Scientist: This site on dynein light chain mixes greasy isoleucines with charged glutamates and an arginine along one helix. How does a nanobody cover the oily parts without stranding the charges?

Target: MADEEAGKEGEKKIVHVYPLVKHTDMNEEMRIEAIELSITACEKYSSNYEHAAKIIKENMDKKFGIYWHVVVGEGFGFEVSYETENILYLFFAGNLAIVLWKCS

Starting nanobody: QVQLQESGGGLVQAGGSLRLSCAASGNTFYIYGMGWYRQAPGKEREFVAGIIRSLTGYADSVKGRFTISRDNAKNTVYLQMNSLKPEDTAVYYCAAADIATLPQYWGQGTQVTVSS

Co-folded model of the target and the binder:
């Protein structure tokens, strides 16, 4: 793995690569399923982010228990409280971001 | 455990075309997306184009001029670069995203130089 140097900052600069998992604490099984659902939803509903988010949420609720929340969009920040091991922040296609998390 | 090898770089005149290739080898079962980045001297590495299944994405600076495609049988991604400009001069890096591991894999890079 290549490191990116950012001068004197002391932390490695995060290079946005496509596709990118920016942050997750999901176990491997959940992570694979969540990413697959996200890709599939965005392929099918590429012109309707709200509907893509709904489909992702509904399938996560069915497979991994209720109270999933999903945001699909471009150019947003976020900060959420979530149940440990139940967050995925994914970045697609240069500028599309998907965040999903579980919180009752 | 994944190696990426870029090829197809070189010197080309402005307005010309070039096709980059990136072959993935090794333990590629979990690779779900591939893409291209570039880095000009003294600048940060920037996204150029990416592909995952049927989803493609492009940086604004290359839309309409560059096309990314993938040959799944060969684990190879291509970048067709048309209407090249001097500002496209950079080292082009292939990247691959592994669903099971973080962070992503990178190639060694291939130089593209566009002369006026």
């Amino acid at each position: 793995m290549a490191d990116e140097e950012a001068g004197k900052e002391g932390e490695k600069k995060i290079v946005h690569v496509y596709p990118l998992v920016k942050h997750t604490d999901m176990n491997e099984e959940m992570r694979i399923e969540a990413i697959e659902l996200s890709i599939t939803a965005c392929e099918k509903y590429s012109s309707n982010y709200e509907h893509a988010a709904k489909i992702i949420k509904e399938n996560m609720d069915k497979k991994f228990g209720i109270y999933w929340h999903v945001v699909v969009g471009e150019g947003f920040g976020f900060e959420v409280s979530y149940e440990t091991e139940n967050i995925l922040y994914l970045f697609f296609a240069g500028n599309l971001a998907i965040v999903l998390w579980k919180c009752s | 455990q994944v190696q990426l090898q870029e090829s197809g770089g070189g010197l080309v005149q402005a307005g010309g075309s070039l096709r980059l290739s990136c072959a993935a080898s090794g333990n590629t079962f979990y690779i779900y997306g591939m893409g291209w980045y570039r880095q000009a001297p003294g600048k940060e590495r920037e996204f150029v184009a990416g592909i995952i299944r049927s989803l493609t994405g492009y940086a604004d600076s290359v839309k309409g001029r560059f096309t990314i495609s993938r040959d799944n049988a060969k684990n190879t991604v291509y970048l067709q670069m048309n209407s090249l400009k001097p500002e496209d001069t950079a080292v082009y890096y292939c990247a691959a995203a592994d669903i099971a591991t973080l962070p992503q894999y990178w190639g060694q890079g291939t130089q593209v130089t566009v002369s006026s």

Colleague: Every structure and outcome here is a computer prediction, and none has been confirmed by experiment. Numbering runs sequentially along each chain. At the start, the binder's Tyr32, Ile52 and Ile99 cover the target's Ile32, Ile35 and Ile39, while its Arg53 pairs with Glu36 and Glu43. Framework residues meet the target loop around Val17.

Scientist: If we make T56W, do we lose affinity?

Colleague: Yes, predicted affinity falls. The binder's Thr56, in CDR2, only grazes the target's Ala93, and with tryptophan there the model cannot place the binder reliably. The large ring may be hard to accommodate.

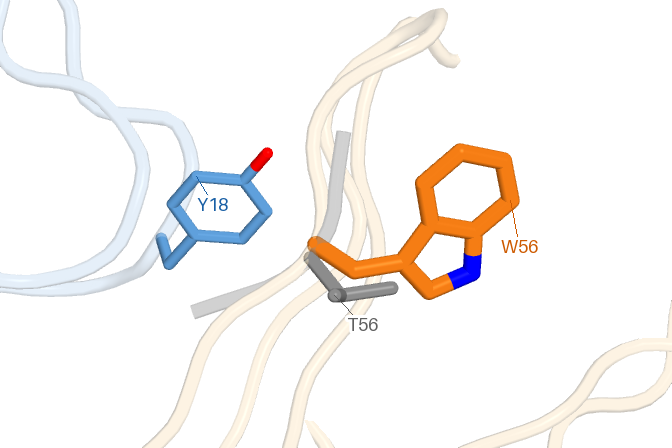
T56W laid onto the earlier pose near target Tyr18, with old side chains gray, new ones orange and target residues blue. Throughout, dashed lines are the polar contacts of just the one model drawn; some don't hold up in repeat predictions, and the text doesn't count them.

Scientist: Should I expect Y32R+I52M to boost binding?

Colleague: No, expect a decline. In CDR1, Arg32 forms a salt bridge with the target's Glu36 but gives up the tyrosine's contact with Ile35 and Ile39. The binder's Met52 keeps Ile39 and adds Phe92. Those gains may not repay the lost nonpolar cover.

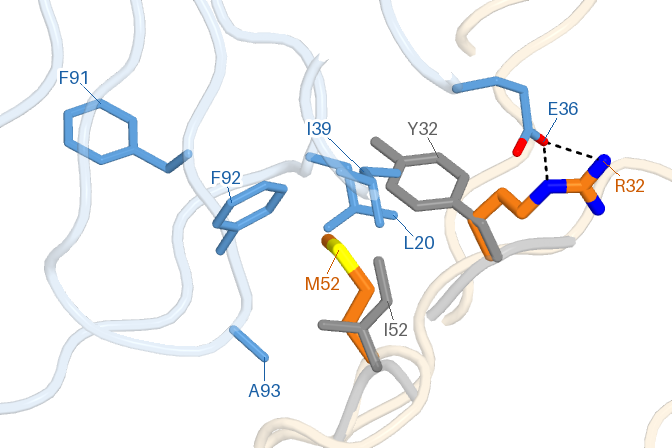
Y32R+I52M near target Glu36, Ile39 and Phe92, with the old binder laid onto the new pose.

Scientist: Is binding preserved, improved, or reduced following G33I+I52M+R53L+G57F?

Colleague: Reduced, by prediction. No trustworthy pose emerges. The binder loses Arg53's charge and two flexible glycines at once, so no single replacement can be blamed.

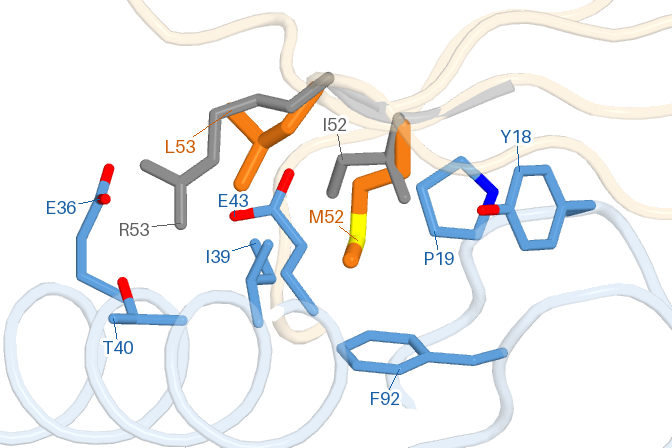
I52M and R53L laid onto the earlier pose near target Glu36, Ile39 and Glu43.

Scientist: If L55M were the only difference from the running best, would binding remain the same?

Colleague: Yes, it is predicted to stay about the same. Methionine keeps this CDR2 leucine's contacts with the target's Cys42, Glu43 and Phe92 and adds Ile39. Either nonpolar chain seems to serve, and the starting design remains the running best.

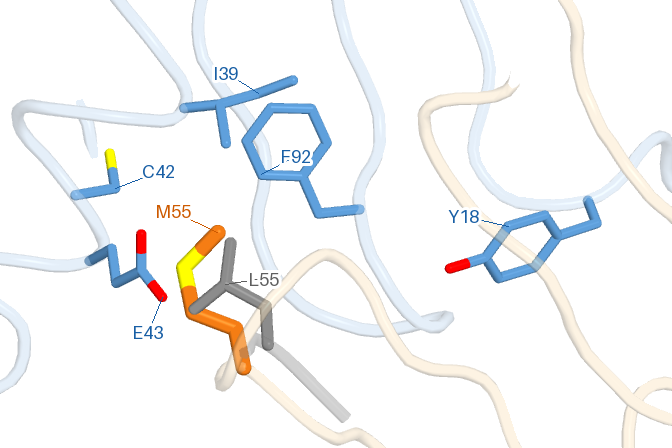
L55M near target Ile39, Cys42, Glu43 and Phe92.

Scientist: True or false: Y32R+I52M+L55M+P103R would outperform the running best.

Colleague: True, it is predicted to, and it becomes the running best. The binder's Arg32 now touches Ile39 as well as pairing with Glu36, and Met52 spans the target's Tyr18, Pro19, Ile39 and Phe92. Met55 holds Glu43 and Phe92, while Arg103 in CDR3 has no stable partner. Since Y32R+I52M alone fared worse, the other replacements evidently matter in this combination, perhaps by changing how the loops settle.

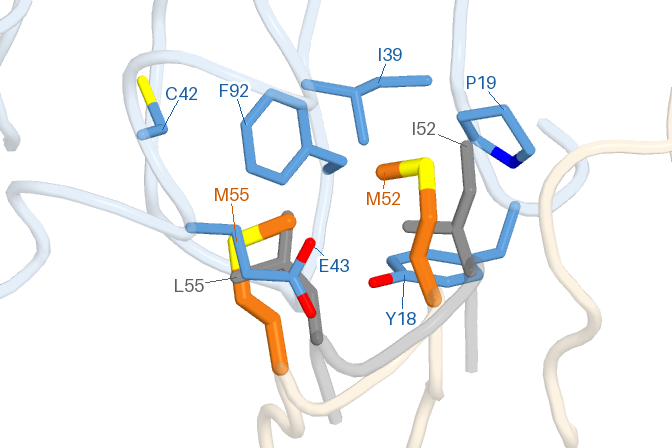
I52M and L55M near target Tyr18, Pro19, Ile39 and Phe92.

Scientist: If we make I51V+R53P+T56L+L102Y, do we lose affinity?

Colleague: Yes, the predicted loss is large. The binder's Pro53 merely brushes Glu43, where arginine made salt bridges, and neighbouring Ser54 loses its backbone hydrogen bond to that glutamate. Proline may distort CDR2, though this round does not isolate it. Tyr102 adds contact with the target's Thr24, while Val51 and Leu56 touch little or nothing.

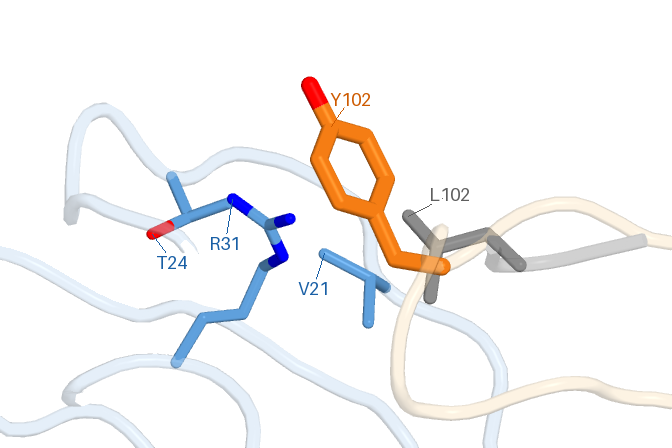
L102Y near target Val21, Thr24 and Arg31.

Scientist: Should I expect S54T+I99F to boost binding?

Colleague: No, expect a decline. The binder's Thr54 keeps serine's hydrogen bonds to Glu43. In CDR3, Phe99 keeps Ile35 and the backbone bond to Arg31, trading Glu36 for Pro19 and Ile39. These contacts do not explain the loss.

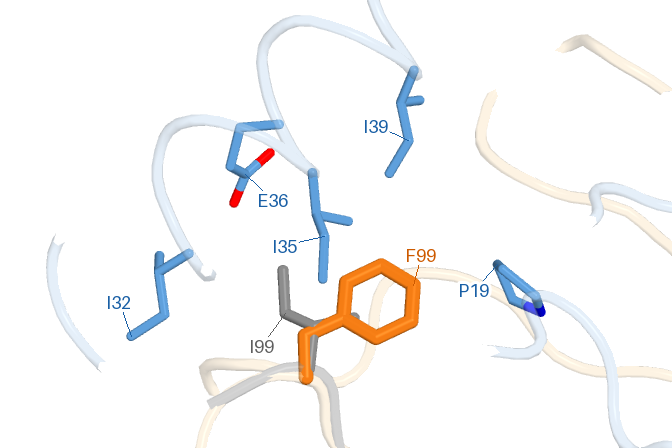
I99F near target Pro19, Ile35, Glu36 and Ile39.

Scientist: Is binding preserved, improved, or reduced following M52R?

Colleague: Reduced, the model predicts. Arg52 gains salt bridges to the target's Glu36 and Glu43 but leaves Tyr18 and Pro19, and the binder's Ser54 loses its hydrogen bonds to Glu43. I infer that a charge suits this nonpolar spot poorly and disturbs bonds already in place.

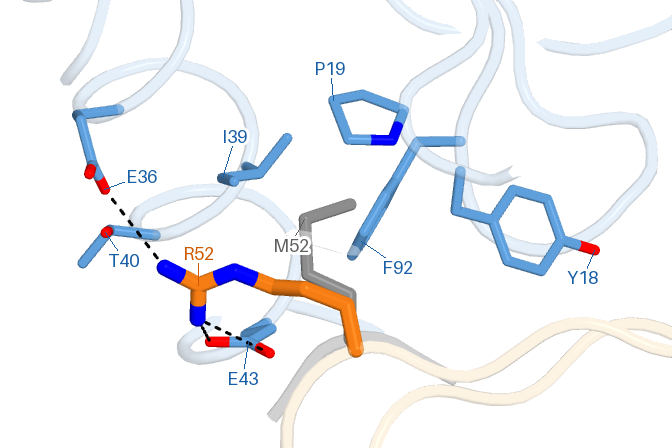
M52R near target Tyr18, Pro19, Glu36 and Glu43.

Scientist: If G33W were the only difference from the running best, would binding remain the same?

Colleague: Yes, roughly, as modelled. The binder's Gly33 in CDR1 skims the target's Tyr18, and tryptophan finds no lasting contact. The bulk seems tolerated but unused, so it is not carried forward.

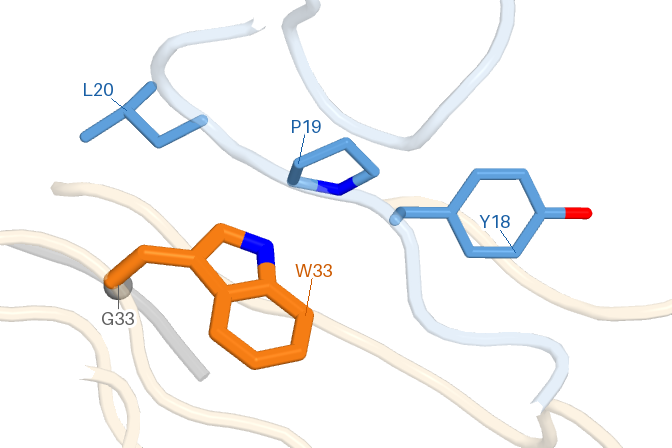
G33W near target Tyr18, Pro19 and Leu20.

Scientist: True or false: F29D+R53L would outperform the running best.

Colleague: True, by prediction, and both replacements are kept. The binder's Leu53 gives up the salt bridges and a hydrogen bond to the target's Thr40, yet still lies against Ile39 and Glu43. Position 29 has no steady contact before or after. Either change could be responsible, but those salt bridges appear dispensable, perhaps because pairing charges means stripping away their water.

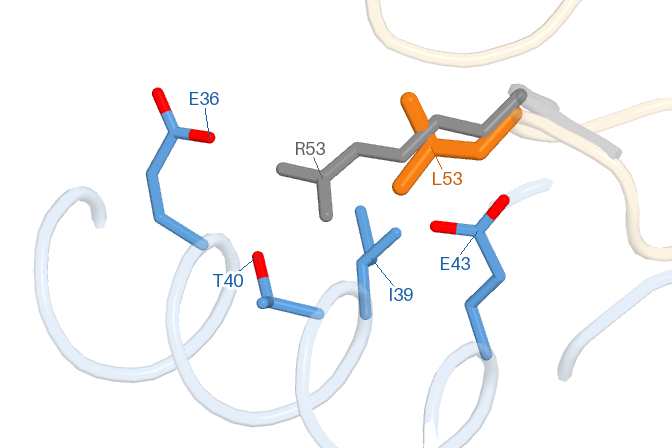
R53L near target Glu36, Ile39, Thr40 and Glu43.

Scientist: If we make A95L+I99D, do we lose affinity?

Colleague: Yes, predicted affinity falls steeply. The binder shifts, and its positions 37, 95 and 106 all lose the target's Val17. Asp99 makes a backbone bond to Arg31 and still meets Ile35, but leaves Ile32 and Glu36. A carboxylate beside isoleucines is probably costly, though Leu95 could share the blame.

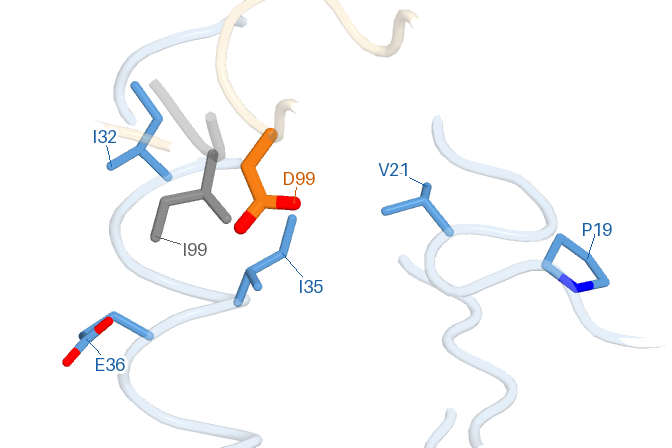
I99D near target Ile32, Ile35 and Glu36.

Scientist: Should I expect G33A to boost binding?

Colleague: Yes, a large boost is predicted, giving a new running best. Glycine only grazed the target's Tyr18 and Pro19. Now the pose shifts, and the binder's Ala33 and Met52 both meet Leu20, while framework contacts with Val15 and a hydrogen bond to His16 are lost. The methyl group seems to seat against Leu20 as tryptophan did not, and may also steady the backbone.

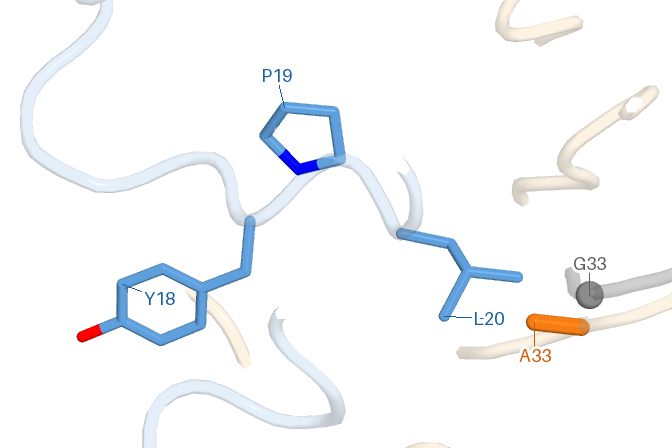
G33A near target Tyr18, Pro19 and Leu20.

Scientist: Is binding preserved, improved, or reduced following R32L+I51P?

Colleague: Sharply reduced, in the prediction. The binder's Leu32 cannot form the salt bridge and scarcely reaches Glu36 or Ile39, while Pro51 loses a faint contact with Phe92. The pose moves, parting Ala33 from the target's Leu20 and Tyr37 from Val17 and Tyr18. The lost charge, a backbone strained by proline, or both could be responsible.

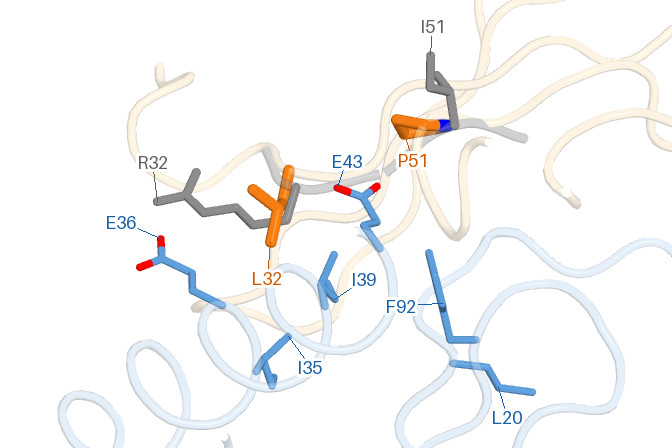
R32L+I51P near target Glu36, Ile39 and Phe92.

Scientist: If M52L+L102V were the only difference from the running best, would binding remain the same?

Colleague: Yes, it is expected to stay about level, so the running best stands. The binder's Leu52 still meets Leu20, Ile39 and Phe92, and Val102 still meets Val21 and Arg31. Nonpolar character seems to matter more than exact shape here.

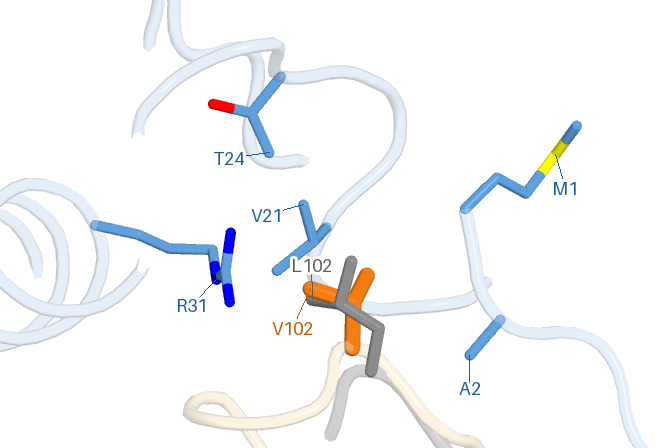
L102V near target Val21, Thr24 and Arg31.

Scientist: True or false: Y30W+R103L would outperform the running best.

Colleague: False, it is predicted to underperform badly. The binder's Trp30 loses tyrosine's contact with the target's Ile32, and Leu103 touches Glu4 near the target's N-terminus. The pose shifts, separating Ala33 from Leu20 and Arg32 from Ile39. That probably explains the cost, but either replacement might trigger it.

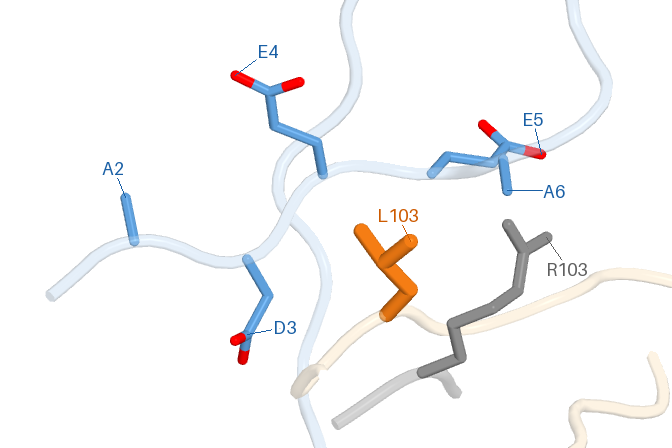
R103L near target Asp3, Glu4 and Glu5.

Scientist: If we make I99R, do we lose affinity?

Colleague: Yes, a large loss is predicted, with no dependable pose. The binder's Ile99 lay against the target's Ile32 and Ile35, its backbone bonded to Arg31. Arginine would likely bring charge onto that oily patch, close to another positive charge.

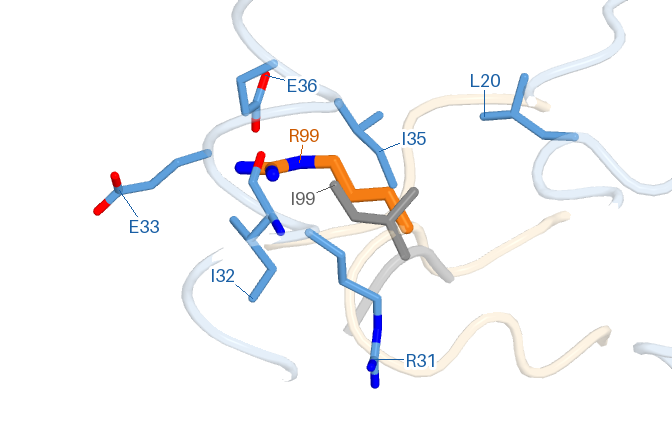
I99R laid onto the earlier pose near target Arg31, Ile32 and Ile35.

Scientist: Which design comes out best overall?

Colleague: The one carrying F29D+Y32R+G33A+I52M+R53L+L55M+P103R. Its modelled interface is confident, and its predicted binding is far better than the start's.

Final nanobody: QVQLQESGGGLVQAGGSLRLSCAASGNTDYIRAMGWYRQAPGKEREFVAGIMLSMTGYADSVKGRFTISRDNAKNTVYLQMNSLKPEDTAVYYCAAADIATLRQYWGQGTQVTVSS

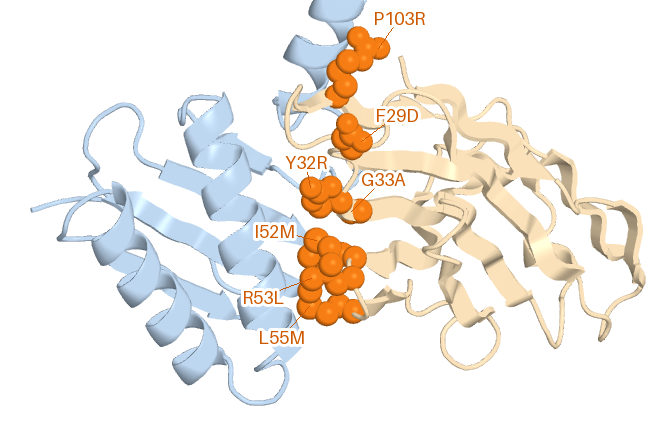
The final complex, with the target pale blue, the binder pale orange and side chains that differ from the start as orange spheres.

Scientist: So what does this target want from a binder?

Colleague: The predictions favor nonpolar cover with a few well-placed polar bonds. On the binder, that means alanine at 33 against Leu20, methionine or leucine at 52 across Leu20, Ile39 and Phe92, and isoleucine at 99 over Ile32 and Ile35. Leucine at 53, methionine or leucine at 55 and leucine or valine at 102 extend that cover, while Tyr30 meets Ile32 and framework aromatics hold the target's Val17 and Tyr18.

The favored polar links run from the binder's Arg32 to Glu36, from Ser54 to Glu43, and from the backbone at 99 and 100 to Arg31. The predictions argue against charge at 52 or 99, tryptophan at 56 and, less certainly, proline at 51 or 53. An extra salt bridge is no sure gain if it disturbs the fit around it.